# Nanobody mutations at the surface of an Fe2OG dioxygenase domain

The nanobody covered a loop-rich surface on an Fe2OG dioxygenase domain-containing protein from Pseudomonadota, where arginines lay among small hydrophobic patches and exposed backbone. All structures and binding effects described here were computed, not measured.

Target sequence: MADALRRVGDGGATSLALLPADALAPLLAEARALPYRPAKPVVGQGDAAVHQDFDLTTEIPPGGALMALSWALNELIGAALADMRSPPLPGGFEINDYIVQRYRAGCAGMSPHRDHIRYTGLVAIVMLGGAGRFLVCDDRAGANEREIPTRPGDLLLMRAPGFQGRGDRPFHAVRDITADRYIIGLRHDARPERWTA

Starting nanobody: EVQLVESGGGLVQPGGSLRLSCAASGFTIRRRAMAWFRQAPGKEREFVAESLNSRIPLYGASVVGRFTMSRDDSKNTVYLQMNSLRAEDTAVYYCAAEEEDSEVNAYDYWGQGTLVTVSS

Folding the sequences together gives this model.
């Protein structure tokens, strides 16, 4: 974990093996049963628009396997940050926002974009099943595109605003979906109304 | 109808300062991501600054430490204070706003722009 956090500092995004195959079955089963809706196909205008061809849900069972994974990952990240001499997030990190995405095989995926500015510190993505390419790039046109390898059970980490005191975050895209791709996105939503009920 | 109107552009010498304003109408800027972009002649549009609220501004690498974005939600206006201006800051500056809360960084509304020229 600490080595992966250093690689995020250097390159903006990285991946690592997180889960063995036997841990994936209950997670993928839960993900397949969720109440998906289609994403809005176009967000924004002109050359700043983001094209989206996937389904999503934020309705995650509070006592299920996906929520248990999120708590375990938050503890793992927190422990790694606490052991680092110069942690990239000296105030720690809290996962408080959860999204599951389903990319159907043959869909167009997602055009080059940055995540919303409200997601701060770190973005974590766990690959639950399927196949597709996760790509980082320098801009909305996809300049200098490179793939971050992601297989079922991998964790992808991305820089978000505040990581190492920086404001920048990588552009990224999802393409070449050859089998129904399920991921869970785990984030910190920094909006004040998210901190209290 | 949503409108964003930039003002405060002009001619300034290197090392000088300008303050840009963007007045929004047809919606409230409260709880929305707002941004400044710029486009120099013959170049692609460049991110300058964005803010979700008064506590969370982010800046492009070329302007960090020199530019400050601020918001006045009561006046439905965002500002860009530009200090230590350089010739390479010459551009049309655009205000932008998101239409709805989304998972991605995208801007649905754009102003007409205000020209900033940094020249001796």
């Amino acid at each position: 974990m600490a080595d992966a956090l250093r690689r995020v500092g250097d390159g903006g995004a990285t991946s690592l093996a997180l889960l063995p195959a036997d841990a994936l079955a209950p997670l993928l089963a839960e993900a397949r049963a969720l109440p998906y809706r289609p994403a809005k196909p176009v967000v924004g205008q002109g050359d700043a628009a983001v094209h989206q061809d996937f389904d999503l849900t934020t309705e995650i069972p509070p006592g299920g396997a996906l929520m248990a994974l999120s708590w375990a990952l938050n503890e793992l990240i927190g422990a790694a940050l606490a052991d680092m001499r110069s942690p990239p997030l000296p105030g720690g990190f809290e996962i408080n926002d959860y999204i599951v995405q389903r990319y159907r095989a043959g869909c167009a995926g997602m055009s080059p974009h940055r995540d919303h500015i409200r997601y701060t510190g770190l973005v974590a993505i766990v690959m639950l099943g399927g196949a597709g390419r996760f790509l980082v790039c320098d801009d909305r046109a996809g300049a200098n595109e490179r793939e971050i390898p992601t297989r079922p059970g991998d964790l992808l980490l991305m820089r978000a605003p505040g990581f190492q005191g920086r404001g920048d975050r990588p552009f990224h895209a999802v393409r070449d979906i050859t089998a129904d791709r399920y991921i869970i996105g785990l984030r910190h939503d920094a909006r004040p109304e998210r901190w209290t009920a | 109808e949503v409108q964003l109107v930039e003002s405060g552009g002009g001619l300034v010498q290197p090392g000088g300062s300008l303050r840009l304003s963007c007045a929004a109408s047809g919606f409230t800027i409260r709880r929305r991501a707002m941004a400044w972009f710029r486009q120099a002649p013959g170049k692609e549009r460049e991110f300058v600054a964005e803010s979700l609220n008064s506590r969370i501004p982010l800046y492009g690498a070329s302007v960090v430490g020199r530019f400050t974005m601020s918001r006045d939600d009561s006046k439905n206006t965002v500002y860009l204070q530009m200090n230590s201006l350089r010739a390479e800051d010459t551009a049309v500056y655009y205000c932008a706003a998101e239409e709805e809360d989304s998972e991605v960084n995208a801007y649905d509304y754009w102003g007409q722009g205000t020209l900033v020229t940094v020249s001796s």

Numbering is sequential along each chain and follows no antibody scheme. In the starting model, the binder's CDR3 loop ran along target residues 113 to 119 and 43 to 45, while CDR2 lay against target Ile117 and nearby arginines. Each trial mutated the working design, meaning the best binder so far, and was compared with it.

## 1. Positions 102 and 106

Taken alone, the variant changing CDR3 serine 102 to aspartate and alanine 106 to lysine was predicted to bind far less tightly. Ser102 had hydrogen-bonded through its backbone to target Arg118, and Ala106 had rested on target Val43. No reliable complex emerged, but a long, charged lysine may have fitted poorly against that valine.

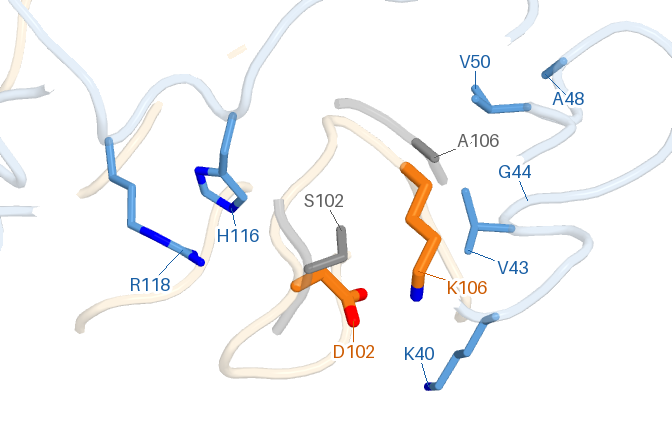
Serine 102 to aspartate and alanine 106 to lysine near target Val43 and Arg118, with old side chains gray, new ones orange and target residues blue. Each close-up shows one of several predicted models, with close polar atoms joined by dashes; the text goes by what most predictions agree on, which may be fewer bonds.

## 2. Positions 106 and 108

Mutating alanine 106 to asparagine and aspartate 108 to alanine was expected to leave the binder less able to bind. The variant's placement was uncertain. Asparagine brought a polar group to the contact with target Val43, and alanine could not replace the hydrogen bond from Asp108 to the backbone of target Gly44.

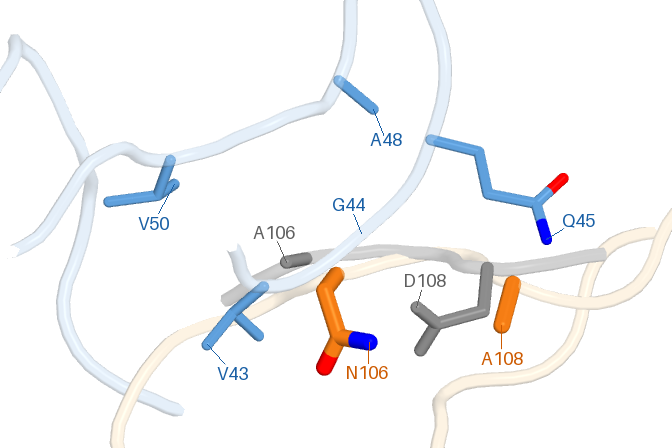
Alanine 106 to asparagine and aspartate 108 to alanine near target Val43, Gly44 and Gln45.

## 3. Positions 102 and 106

Versus the working design, the variant with serine 102 to leucine and alanine 106 to phenylalanine was predicted to be a much weaker binder. It had no dependable pose. Phenylalanine could suit target Val43 chemically, so limited room at one or both positions was a plausible cause.

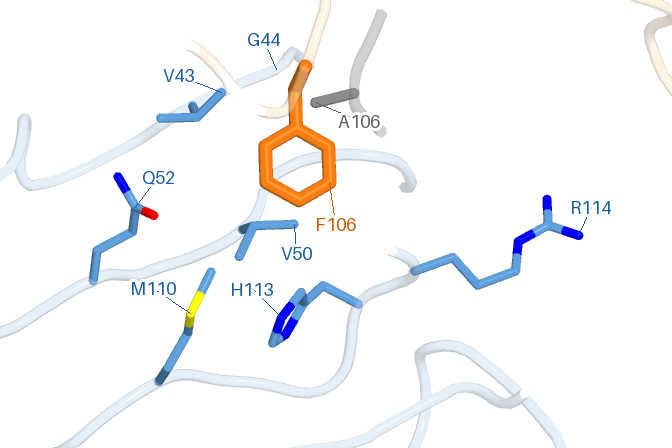
Alanine 106 to phenylalanine near target Val43, Gly44 and Val50.

## 4. Positions 104 and 105

Changing valine 104 to tyrosine and asparagine 105 to tyrosine in CDR3 greatly weakened modelled binding. Val104 had nestled against target Val43, Val50 and His113, while Asn105 had hydrogen-bonded to target Arg114 and Arg140. The rings may have crowded this closely fitted stretch, though no trustworthy structure showed it.

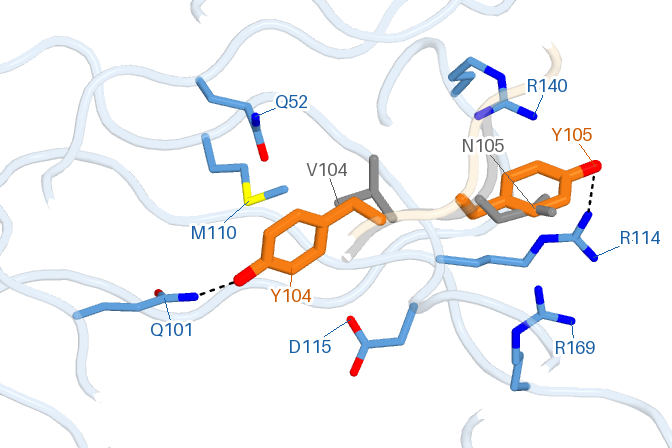
Valine 104 to tyrosine and asparagine 105 to tyrosine near target Met110, Arg114 and Arg140.

## 5. Positions 52, 105 and 106

Leucine 52 to glycine, asparagine 105 to arginine and alanine 106 to lysine together seemed to hurt predicted binding badly. The complex could not be modelled with confidence. Glycine removed the CDR2 side chain that had lain against target His116, Arg118 and Arg191, and the added positive charges were probably unwelcome near target Arg114 and Arg140.

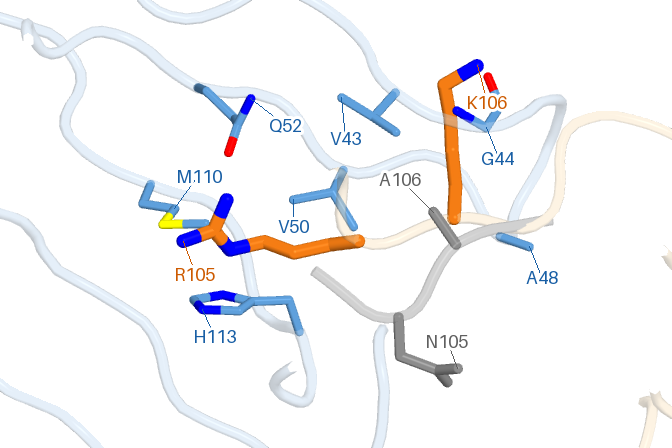
Asparagine 105 to arginine and alanine 106 to lysine, laid onto the earlier design's pose near target Val43, Val50 and His113.

## 6. Positions 101 and 108

With aspartate 101 to glutamate and aspartate 108 to leucine in place, computed binding stayed about level. Glu101 only grazed target Arg118 and Arg191, with which Asp101 had formed salt bridges. Leu108 lost the contacts with target Gly44 but kept the backbone bond to target Gln45. New contacts from binder Glu98 and Glu99 to target Ile117 and His116 may have compensated. The starting sequence remained the working design.

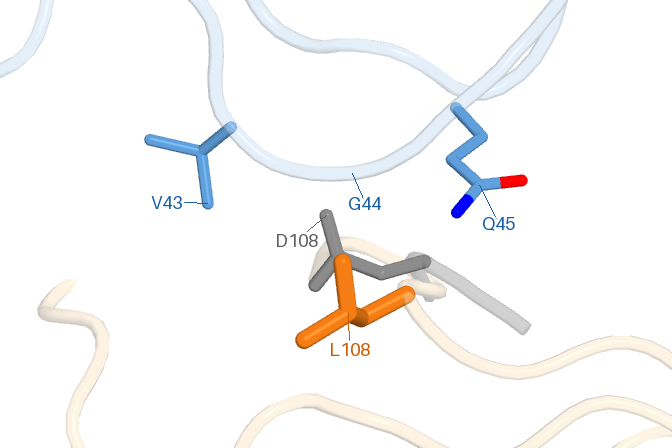
Aspartate 108 to leucine near target Val43, Gly44 and Gln45.

## 7. Positions 33, 56 and 104

The variant combining alanine 33 to threonine, isoleucine 56 to tyrosine and valine 104 to asparagine was predicted to bind far less tightly. It found no convincing pose. Ala33 in CDR1 and Ile56 in CDR2 had made only marginal contact, which cast suspicion on the polar Asn104, replacing a valine that had packed against target Val43 and Val50.

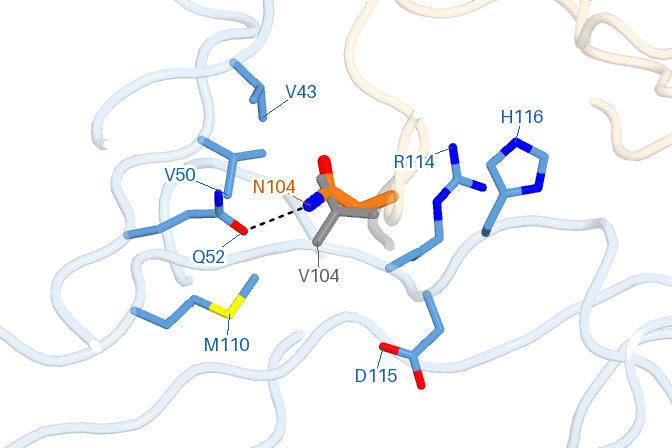
Valine 104 to asparagine near target Val43, Val50 and Met110.

## 8. Positions 33, 101 and 104

Mutating alanine 33 to glutamine, aspartate 101 to tyrosine and valine 104 to glutamine was expected to leave the binder less able to bind. The geometry was again unresolved. Tyr101 could not form salt bridges with target Arg118 and Arg191, and Gln104 put another amide in place of a hydrophobic contact.

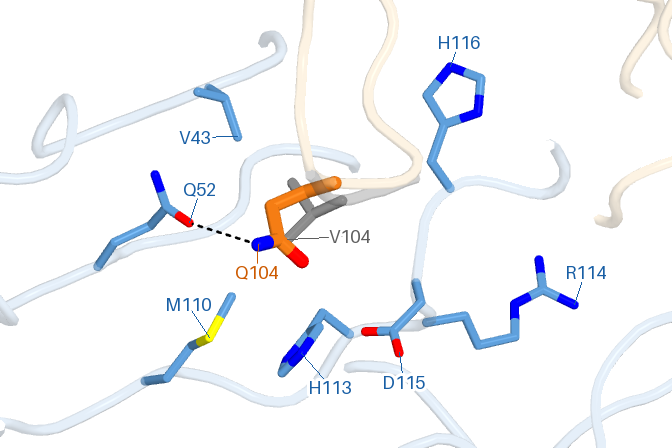
Valine 104 to glutamine near target Val43, Met110 and His113.

## 9. Positions 102 and 107

The variant with serine 102 to aspartate and tyrosine 107 to serine was probably much the weaker binder, by prediction, and lacked a reliable pose. Both original residues had bonded through their backbones, to target Arg118 and Gln45 respectively. Those contacts did not explain the loss, although the loop's shape may have changed.

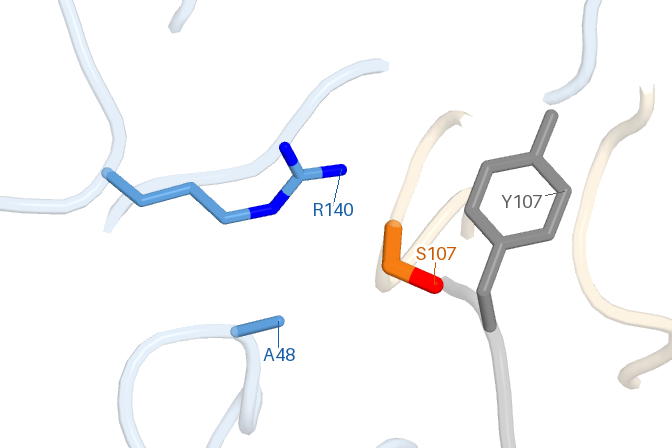
Tyrosine 107 to serine near target Ala48 and Arg140.

## 10. Positions 98 and 101

Changing CDR3 glutamate 98 to arginine and aspartate 101 to glycine sharply weakened modelled binding. Glu98 had hydrogen-bonded to target His116, and Asp101 had paired with target Arg118 and Arg191. No credible complex resulted, perhaps because the loop became more positive beside an already basic surface.

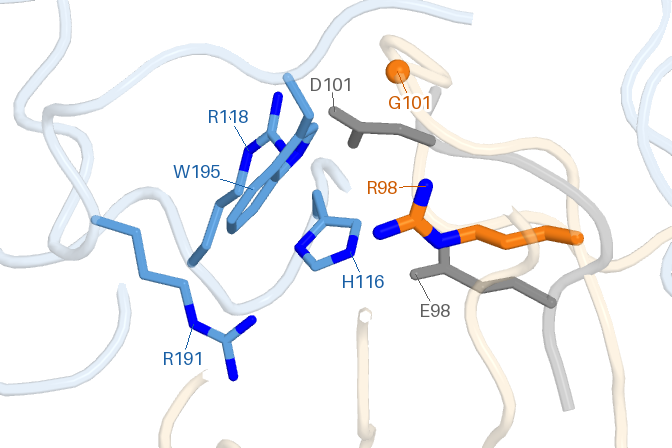
Glutamate 98 to arginine and aspartate 101 to glycine near target His116, Arg118 and Arg191.

## 11. Positions 57 and 103

Proline 57 to lysine in CDR2 and glutamate 103 to leucine in CDR3 together seemed to help predicted binding. Glu103 had bonded to target Arg118, Arg187 and Tyr119, but also lay against target Ile99 and near the like charge of target Asp97. Leu103 gave up those polar bonds and kept the backbone bond to target His116, so removing a charge from a partly hydrophobic site may have helped. Lys57 only brushed target Ile117, against which binder Ile56 now packed. Both mutations were carried forward.

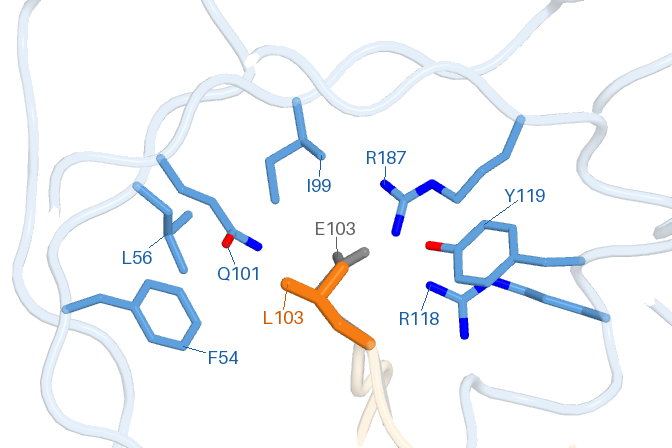
Glutamate 103 to leucine near target Ile99, Arg118, Tyr119 and Arg187.

## 12. Positions 31, 100 and 105

With arginine 31 to asparagine, glutamate 100 to leucine and asparagine 105 to aspartate in place, computed binding rose. Asp105 kept the backbone bonds to target Arg114 and Arg140 and added salt bridges to both, a plausible benefit of adding charge without bulk. Binder Glu50 also paired with target Arg114. In CDR1, position 31 traded a salt bridge with target Glu193 for packing against target Arg191, while position 100 made no steady contact before or after. All three mutations joined the working design.

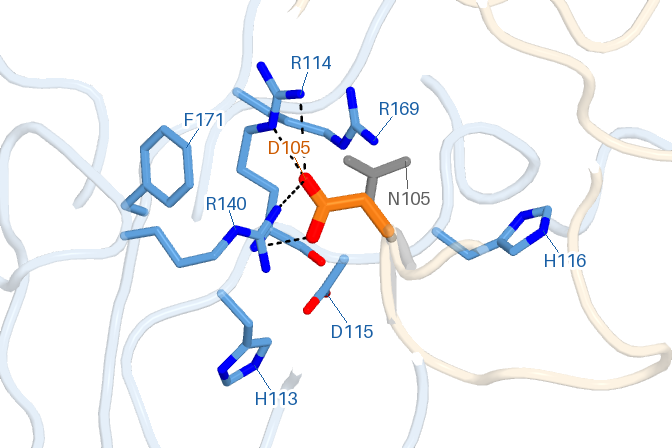
Asparagine 105 to aspartate near target Arg114, Arg140 and Arg169.

## 13. Positions 102, 103 and 105

The variant carrying serine 102 to asparagine, leucine 103 to valine and aspartate 105 to glycine was predicted to bind far less tightly. Gly105 lost the salt bridges to target Arg114 and Arg140, and the shorter Val103 no longer reached target Ile99, as Leu103 did in the working design. Asn102 gained contact with target Val43. Backbone bonds persisted at all three positions, suggesting that they were insufficient by themselves.

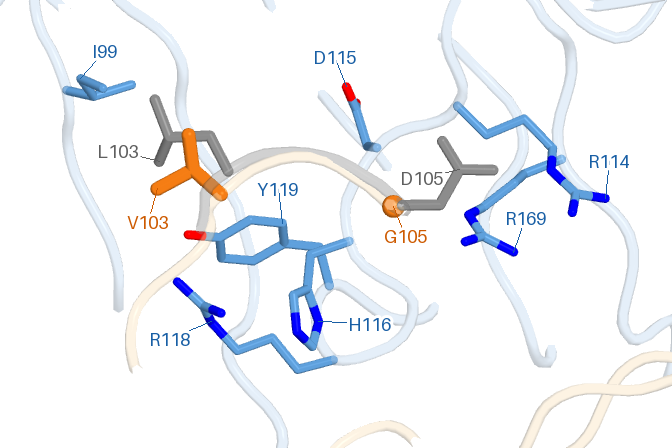
Leucine 103 to valine and aspartate 105 to glycine near target Ile99, Arg114 and His116.

## 14. Positions 31 and 58

Mutating asparagine 31 to tyrosine and leucine 58 to aspartate was expected to leave the binder better able to bind. In CDR2, Asp58 retained the leucine's packing against target Gly167 and Asp168, and added salt bridges to target Arg114 and Arg169 and a hydrogen bond to the Asp168 backbone. Tyr31 merely skimmed target Arg191, Glu193 and Arg194, making Asp58 the likelier contributor. Binder framework residues Arg45 and Trp110 also gained packing against target Asp47 and Ala48. Both mutations were kept.

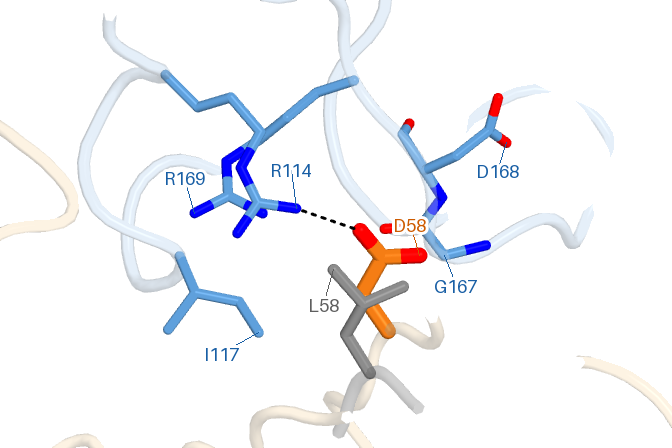
Leucine 58 to aspartate near target Arg114, Gly167, Asp168 and Arg169.

## 15. Positions 52 and 105

Versus the working design, the variant with leucine 52 to serine and aspartate 105 to glutamine was predicted to be a much weaker binder. Ser52 touched target Ile117 but lost the packing against target Arg118 and Arg191. Neutral Gln105 reached target His116 and Ile117 but gave up the salt bridges to target Arg114 and Arg140. These losses apparently outweighed the new contacts.

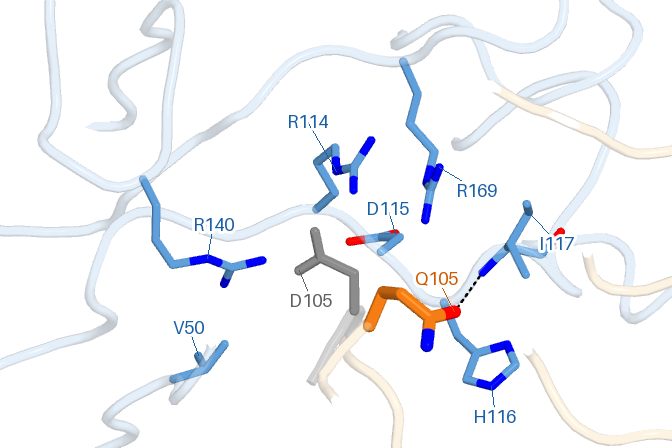
Aspartate 105 to glutamine near target Arg114, His116, Ile117 and Arg140.

## The final design and the target's preferences

The best design came from trial 14 and was predicted to bind far better than the start, with a confidently modelled interface. It carried Tyr31, Lys57, Asp58, Leu100, Leu103 and Asp105.

Final nanobody: EVQLVESGGGLVQPGGSLRLSCAASGFTIRYRAMAWFRQAPGKEREFVAESLNSRIKDYGASVVGRFTMSRDDSKNTVYLQMNSLRAEDTAVYYCAAEELDSLVDAYDYWGQGTLVTVSS

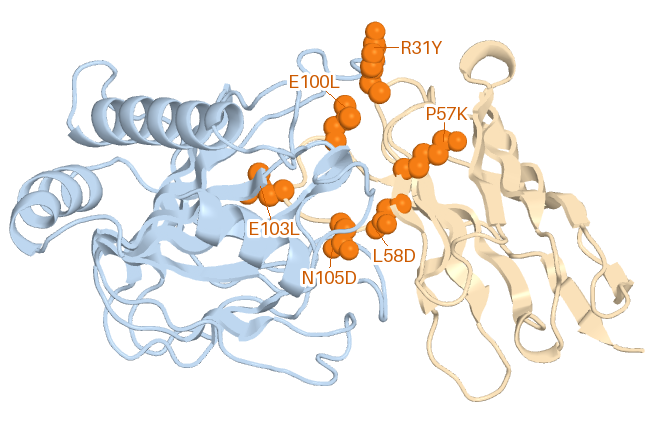
The final complex, with the target pale blue, the binder pale orange and side chains that differ from the start as orange spheres.

Because mutations were always combined, individual preferences remained inferences. The predictions favored acidic binder residues around target Arg114, Arg140 and Arg169, supplied by Glu50, Asp58 and Asp105. They also favored aliphatic packing: binder Leu52 against target Arg118 and Arg191, Leu103 against Ile99, Val104 against Val50 and His113, and Ala106 against Val43. Backbone hydrogen bonds from binder positions 102, 103, 105 and 107 held CDR3 along the target.

The predictions disfavored variants that enlarged binder Ser102 or Ala106, made position 104 polar or aromatic, shortened Leu52, removed the charge of Asp105, or added positive charge to CDR3.